Designing a minibinder for the ribonuclease P protein component

The target was the ribonuclease P protein component from Eubacteriales.

Target sequence: MKFTAVKENHLYSKAYSKGKKFVTPTVIVYVMRDFSAGRIANARPDKKRVNRIGITVSKKLGGAVERNRAKRVIREAYRQVMRDGVRCGNIIVFVARSAAVSAKSTAVYKDMHRAMKKLDMSL

Starting binder sequence: MKKMDLKLKNGTEFEFELESDGDDDEGISKDEFLSAVQPAAQAFEDEGVDPEEIIKAAEKFFNQ

In silico complex, binder last:
Amino acid sequence: MKFTAVKENHLYSKAYSKGKKFVTPTVIVYVMRDFSAGRIANARPDKKRVNRIGITVSKKLGGAVERNRAKRVIREAYRQVMRDGVRCGNIIVFVARSAAVSAKSTAVYKDMHRAMKKLDMSL
Amino acid sequence: MKKMDLKLKNGTEFEFELESDGDDDEGISKDEFLSAVQPAAQAFEDEGVDPEEIIKAAEKFFNQ
């Protein structure tokens, strides 16, 4: 689309770039507020606000099998973090590190759980 | 779910996926997607990635 839309998104991106990160052996975790989530909550007050979950995997990590495994392990770990309790209304982005390709899901969960506590996302 | 594959000028290639962790009637907005791509860009900063290139690629994805 037009550069005008890019300008407006750049202003929002600068605000979001003040999000926080935490690096673990298997995954890097970024958290930022999701300003779109507030609009949805106002329109639908009976609905629980969701988090947006991003997963980033460099093709340097391996072939499609390895990359898909890293994605699955991260998703499994996040489901367990959700069961522990997680704040709503945020954008959470996970960046797979090379260790995630071969790590047990319990190791990724341990890393992610620690990151979420440090980022003040735990309930 | 939104899924994007990126190949940057410096040869960096990555996959980015964005989804919701619960029921979501509205779907993922463009603003949410562009915001979520920023951390991915930051993660590759040491490889000399230009953040504007990643934002432009994400916008092109939405304008297909």

All structures and outcomes described here are computed predictions, and none has been checked in the laboratory.

The first round made the edit E59I in the binder's second helix, and predicted binding was essentially unchanged. Neither glutamate nor isoleucine made steady contact with the target, which probably explains why trading a charge for a hydrophobic group mattered so little. The starting binder remained the best design so far.

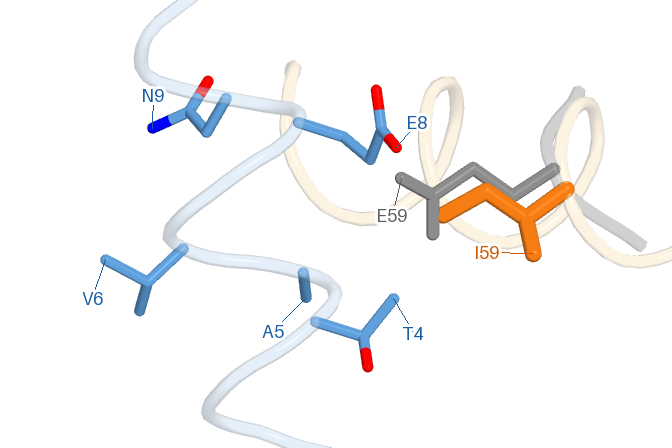
E59I is shown with target residues V6, E8 and N9, with the old side chain in gray, the new one in orange and the target's residues in blue. Each close-up shows one of several predicted models, with close polar atoms joined by dashes; the text counts only contacts that most of the models share.

Round 2 tried I55E in the same helix. Predicted binding was weaker, and the edit was dropped. The isoleucine had rested against target H10, whereas the glutamate only grazed it. An acid may be poorly suited to this spot, although that small change in contact does not fully explain the result.

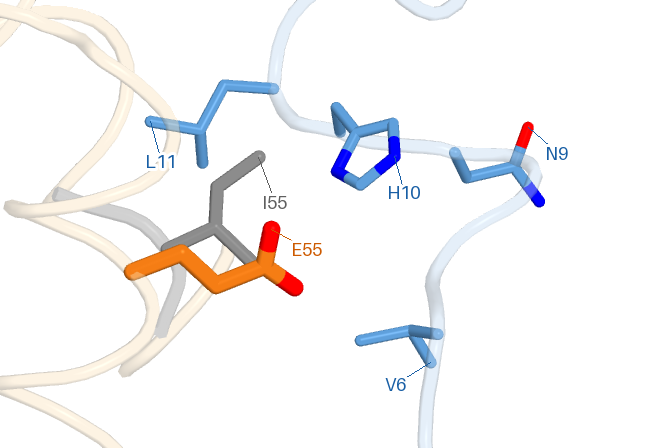
I55E is shown with target residues V6, N9, H10 and L11.

E15D, in round 3, left predicted binding about the same and was not kept. Position 15 lies in the binder's second strand, which paired with a target strand through backbone hydrogen bonds. The shorter aspartate lay against less of the target, but it preserved the backbone pairing with target V57 and the salt bridges to target R67 and K71. Either acid appeared able to serve this basic patch.

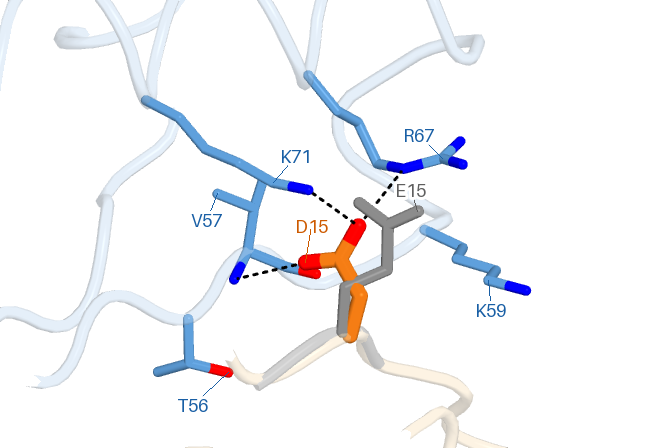
E15D is shown with target residues T56, V57, K59, R67 and K71.

Round 4 combined I28A, in the loop after the second strand, with Q42Y, in the first helix. Predicted binding was much weaker, so both were discarded. The small alanine lost the isoleucine's contact with target R52, and the tyrosine lay against target K14 where the glutamine had met target Y30. Binder S20 and D21 also lost hydrogen bonds to target R52 and N51, respectively. The loop's hold seemed to have loosened, but the cost could not be divided between the edits.

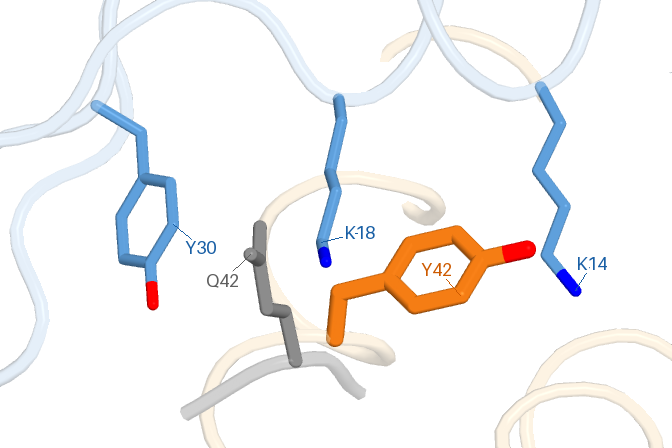
Q42Y is shown with target residues K14, K18 and Y30.

In round 5, I28L alone gave weaker predicted binding and was set aside. Leucine is as large as isoleucine but branches farther from the backbone, and it made no steady contact with target R52. That arginine also lost its hydrogen bond from binder S20 and its salt bridge with binder D24. The shape of isoleucine may therefore help to organize the loop around it.

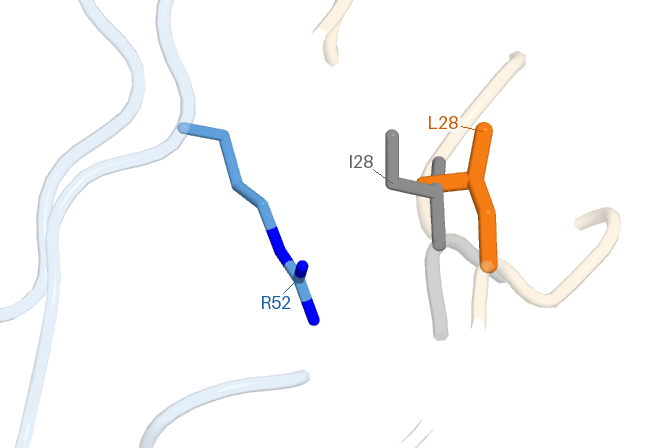
I28L is shown with target residue R52.

Round 6 introduced D21S and G22R at the start of that loop, and predicted binding became far weaker. Binder D21 had formed hydrogen bonds with target N51 and Y78 while nestling against target I53 and M82, and binder G22 had brushed target V50. Neither replacement held a steady contact, and the binder shifted on the target. Losing the aspartate's network was a plausible cause, though replacing a flexible glycine with a positive residue near a basic surface could also have contributed. Neither edit was retained.

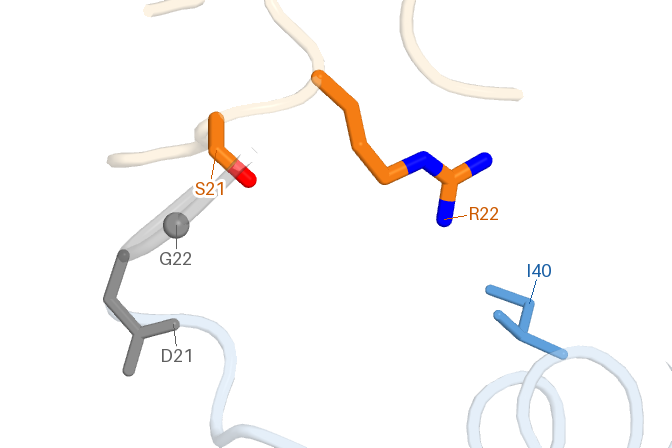
D21S and G22R are shown with target residue I40, with the old binder laid onto the new pose.

With D25E in round 7, predicted binding held level. The longer glutamate formed the same salt bridges to target R44 and K47 as the aspartate, suggesting that this loop position tolerated either length of acid. The best design so far was still the starting binder.

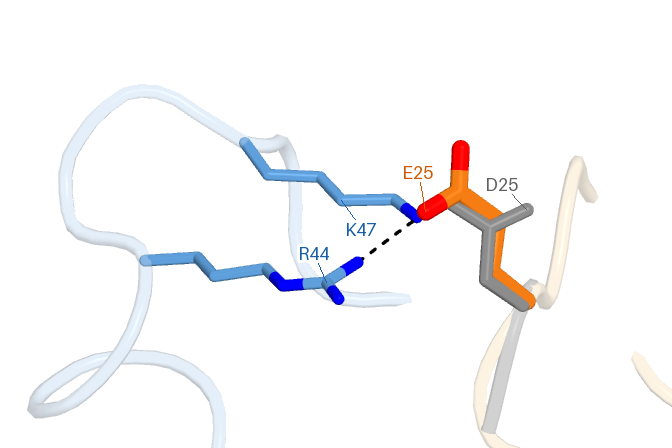
D25E is shown with target residues R44 and K47.

Round 8 paired D21Y with Q42M. The pair was rejected for much weaker predicted binding. The tyrosine kept the backbone pairing with target N51 and still touched target I53, Y78 and M82, but it lacked the aspartate's other hydrogen bonds to N51 and Y78. The methionine met target Y16 instead of Y30, and binder residues 26 to 28 lost their contacts with target I40 and R52. Bulk may be a poor substitute for hydrogen bonding at position 21, although the methionine's share of the loss was unknown.

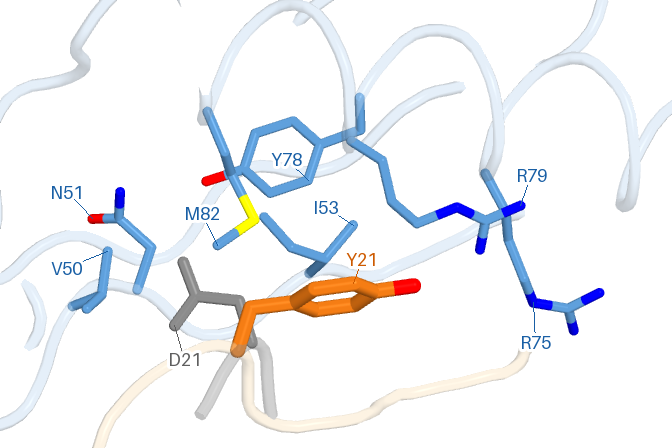
D21Y is shown with target residues N51, I53, Y78 and M82.

E17P followed in round 9, in the middle of the pairing strand. Predicted binding was far weaker, and the edit was abandoned. The binder could no longer be placed on the target with confidence, so no new contacts could be trusted. The glutamate had paired its backbone with target I55 and formed salt bridges to target K71 and R75. Proline has neither a charge nor a backbone amide hydrogen, and it tends to distort strands, so it probably undermined both kinds of interaction.

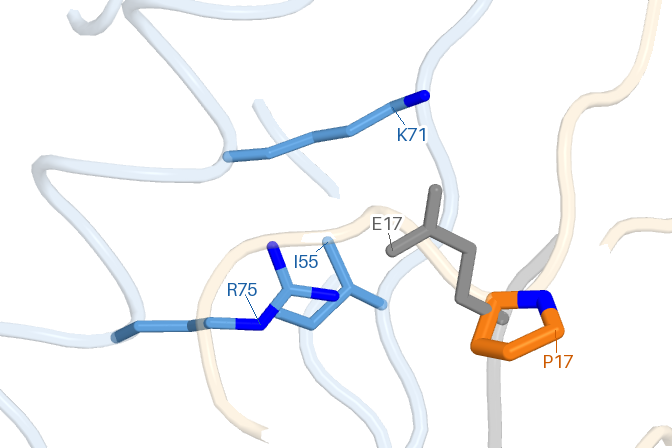
E17P is shown with target residues I55, K71 and R75, with the variant laid onto the earlier design's pose.

Round 10 made E17T and E19I in the same strand, which left predicted binding much weaker. Threonine and isoleucine both suit strands, and the backbone hydrogen bonds to target I55 and I53 survived. However, the salt bridges from position 17 to target K71 and R75, and from position 19 to R75, disappeared. The isoleucine leaned on target I53 and R75 instead, and the binder moved on the surface. Backbone pairing apparently needed the support of complementary charges, and both glutamates were restored.

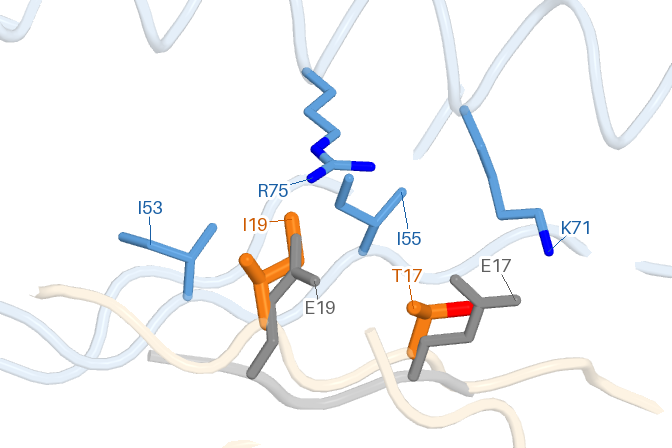
E17T and E19I are shown with target residues I53, I55, K71 and R75.

In round 11, E47R in the first helix made no appreciable difference to predicted binding and was not adopted. The glutamate's salt bridge to target K60 vanished, and the arginine found no steady partner. That bridge evidently contributed little, perhaps because exposed charges are well satisfied by water.

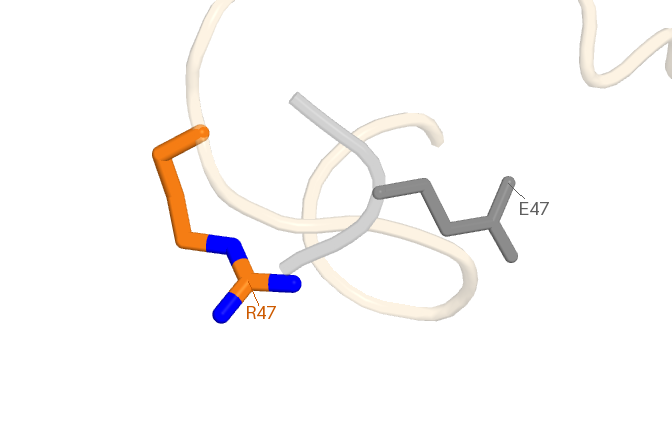
E47R is shown with the old binder laid onto the new pose and no target residue near enough to draw.

Round 12 brought together M1D, at the binder's amino terminus, and L18W, in the pairing strand. Predicted binding was far weaker, and neither was kept. The methionine had only skimmed target R75, and the aspartate made no steady contact. The tryptophan retained the leucine's contacts with target R52 and I53 and also reached target I91, but binder E15 and P39 no longer lay against target K71 and V93, respectively. The large ring may have disturbed the fit, though it was not tested alone.

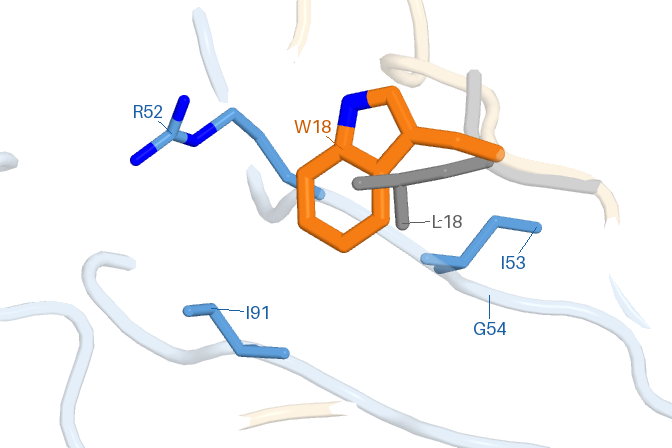
L18W is shown with target residues R52, I53, G54 and I91.

Round 13 combined Q38M in the first helix with I55R in the second. Predicted binding was stronger, and this variant became the best design so far, carrying both edits forward. The glutamine's faint contact with target S13 and the isoleucine's contact with target H10 were gone, and neither new residue touched the target steadily. The contacts thus did not explain the gain, and neither edit could be credited alone. The result did suggest that the H10 contact lost in round 2 was not essential in itself.

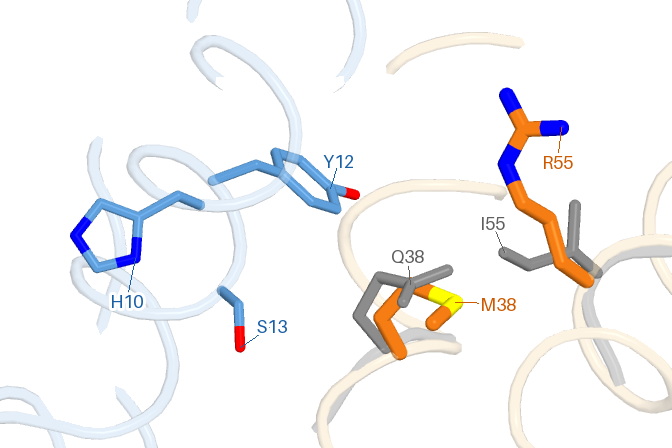
Q38M and I55R are shown with target residues H10, Y12 and S13.

Applied to this new design in round 14, I28N and M38I made predicted binding much weaker and were discarded. Isoleucine at position 38 gained contacts with target Y12 and Y16, but the asparagine lost touch with target R52. The binder shifted, and its S20 again lost the hydrogen bond to R52. This resembled the earlier replacements of binder I28, although a cost from M38I could not be excluded.

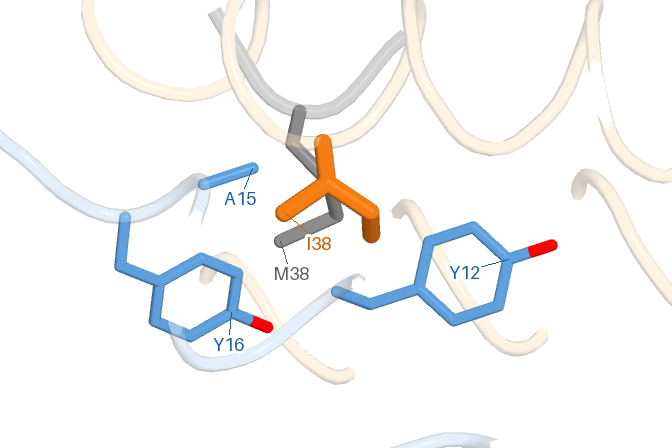
M38I is shown with target residues Y12, A15 and Y16, with the old binder laid onto the new pose.

Round 15 tested E19F with D25N. Predicted binding was far weaker than for the best design so far, which stayed in place. The phenylalanine kept the backbone pairing with target I53 and spread over target I53, I55 and R75, but it could not form the salt bridge to R75. The neutral asparagine lost the bridges to target R44 and K47. As in round 10, removing acids from a basic surface seemed to cost more than added hydrophobic contact repaid.

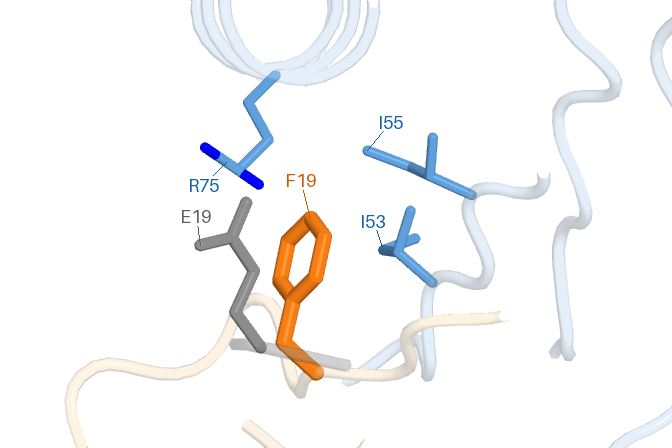
E19F is shown with target residues I53, I55 and R75.

S35W, in the first helix, gave weaker predicted binding in round 16 and was not retained. The serine had made only glancing contact with target Y16, M32 and I91. The tryptophan pressed against target Y12, A15, M32, F35 and I91 and formed a hydrogen bond to the backbone of target R33. These added contacts did not account for the loss, though fitting so large a ring may have introduced strain.

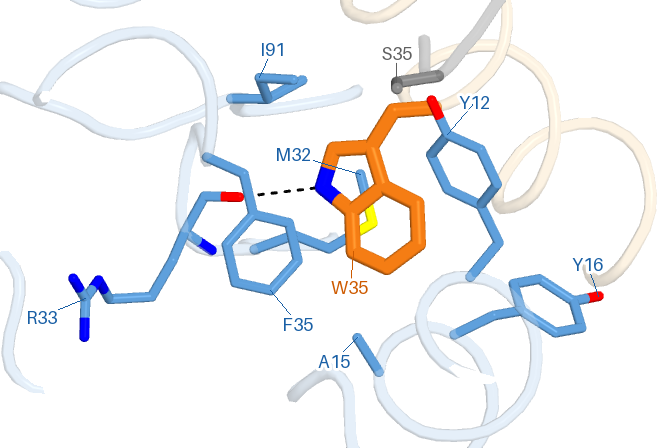
S35W is shown with target residues Y12, A15, M32, R33, F35 and I91.

Round 17 made the edit Q42I in the same helix. Predicted binding was stronger, and the variant became the best design so far. In the preceding design, the glutamine had only brushed target Y16, S17 and Y30, whereas the isoleucine settled against both tyrosines. Binder E52 also gained a hydrogen bond to target Y12. A compact hydrophobic side chain probably suited the two aromatic rings, which neither the earlier tyrosine nor the earlier methionine at this position had engaged together.

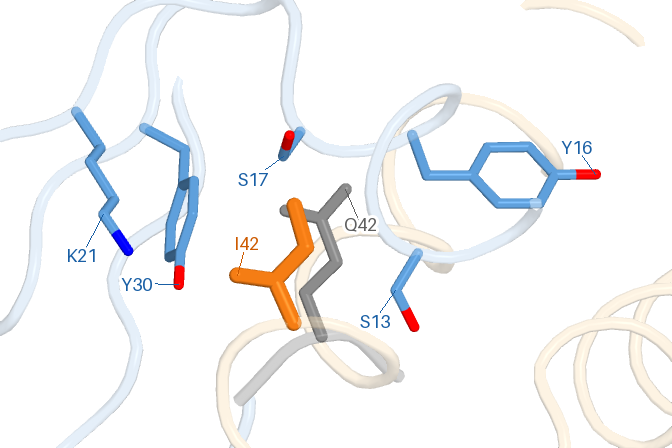
Q42I is shown with target residues S13, Y16, S17, K21 and Y30.

The best design overall carried Q38M, Q42I and I55R. Its predicted binding was much stronger than that of the starting binder, and its interface was modelled with confidence. In this complex, binder M38 also lay against target Y16.

Final binder sequence: MKKMDLKLKNGTEFEFELESDGDDDEGISKDEFLSAVMPAAIAFEDEGVDPEEIRKAAEKFFNQ

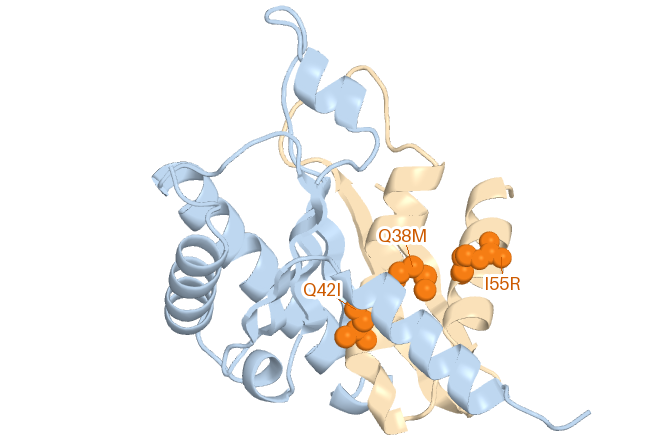
The whole final complex is shown with the target in pale blue, the binder in pale orange and the side chains that differ from the start as orange spheres.

For this target, the predictions favored a binder strand, residues 13 to 21, paired with the target backbone from N51 to K59. Acids at binder positions 15, 17 and 19 matched target R67, K71 and R75, with either aspartate or glutamate acceptable at 15. In the following loop, the predictions favored aspartate at 21 for hydrogen bonds to target N51 and Y78, an acid at 25 facing target R44 and K47, and isoleucine at 28 against target R52. On the first helix, they favored isoleucine at 42 against target Y16 and Y30. Methionine at 38 and arginine at 55 were supported only as a pair, while positions 47 and 59 tolerated the changes tried.

The predictions argued against proline in the pairing strand, loss of the acids at 17, 19 and 21, replacement of isoleucine 28, glutamate at 55, and tryptophan at 35 and possibly at 18. Several of these lessons came from paired edits and were correspondingly less certain. Overall, matching charge and shape served predicted binding better than simply adding contacts.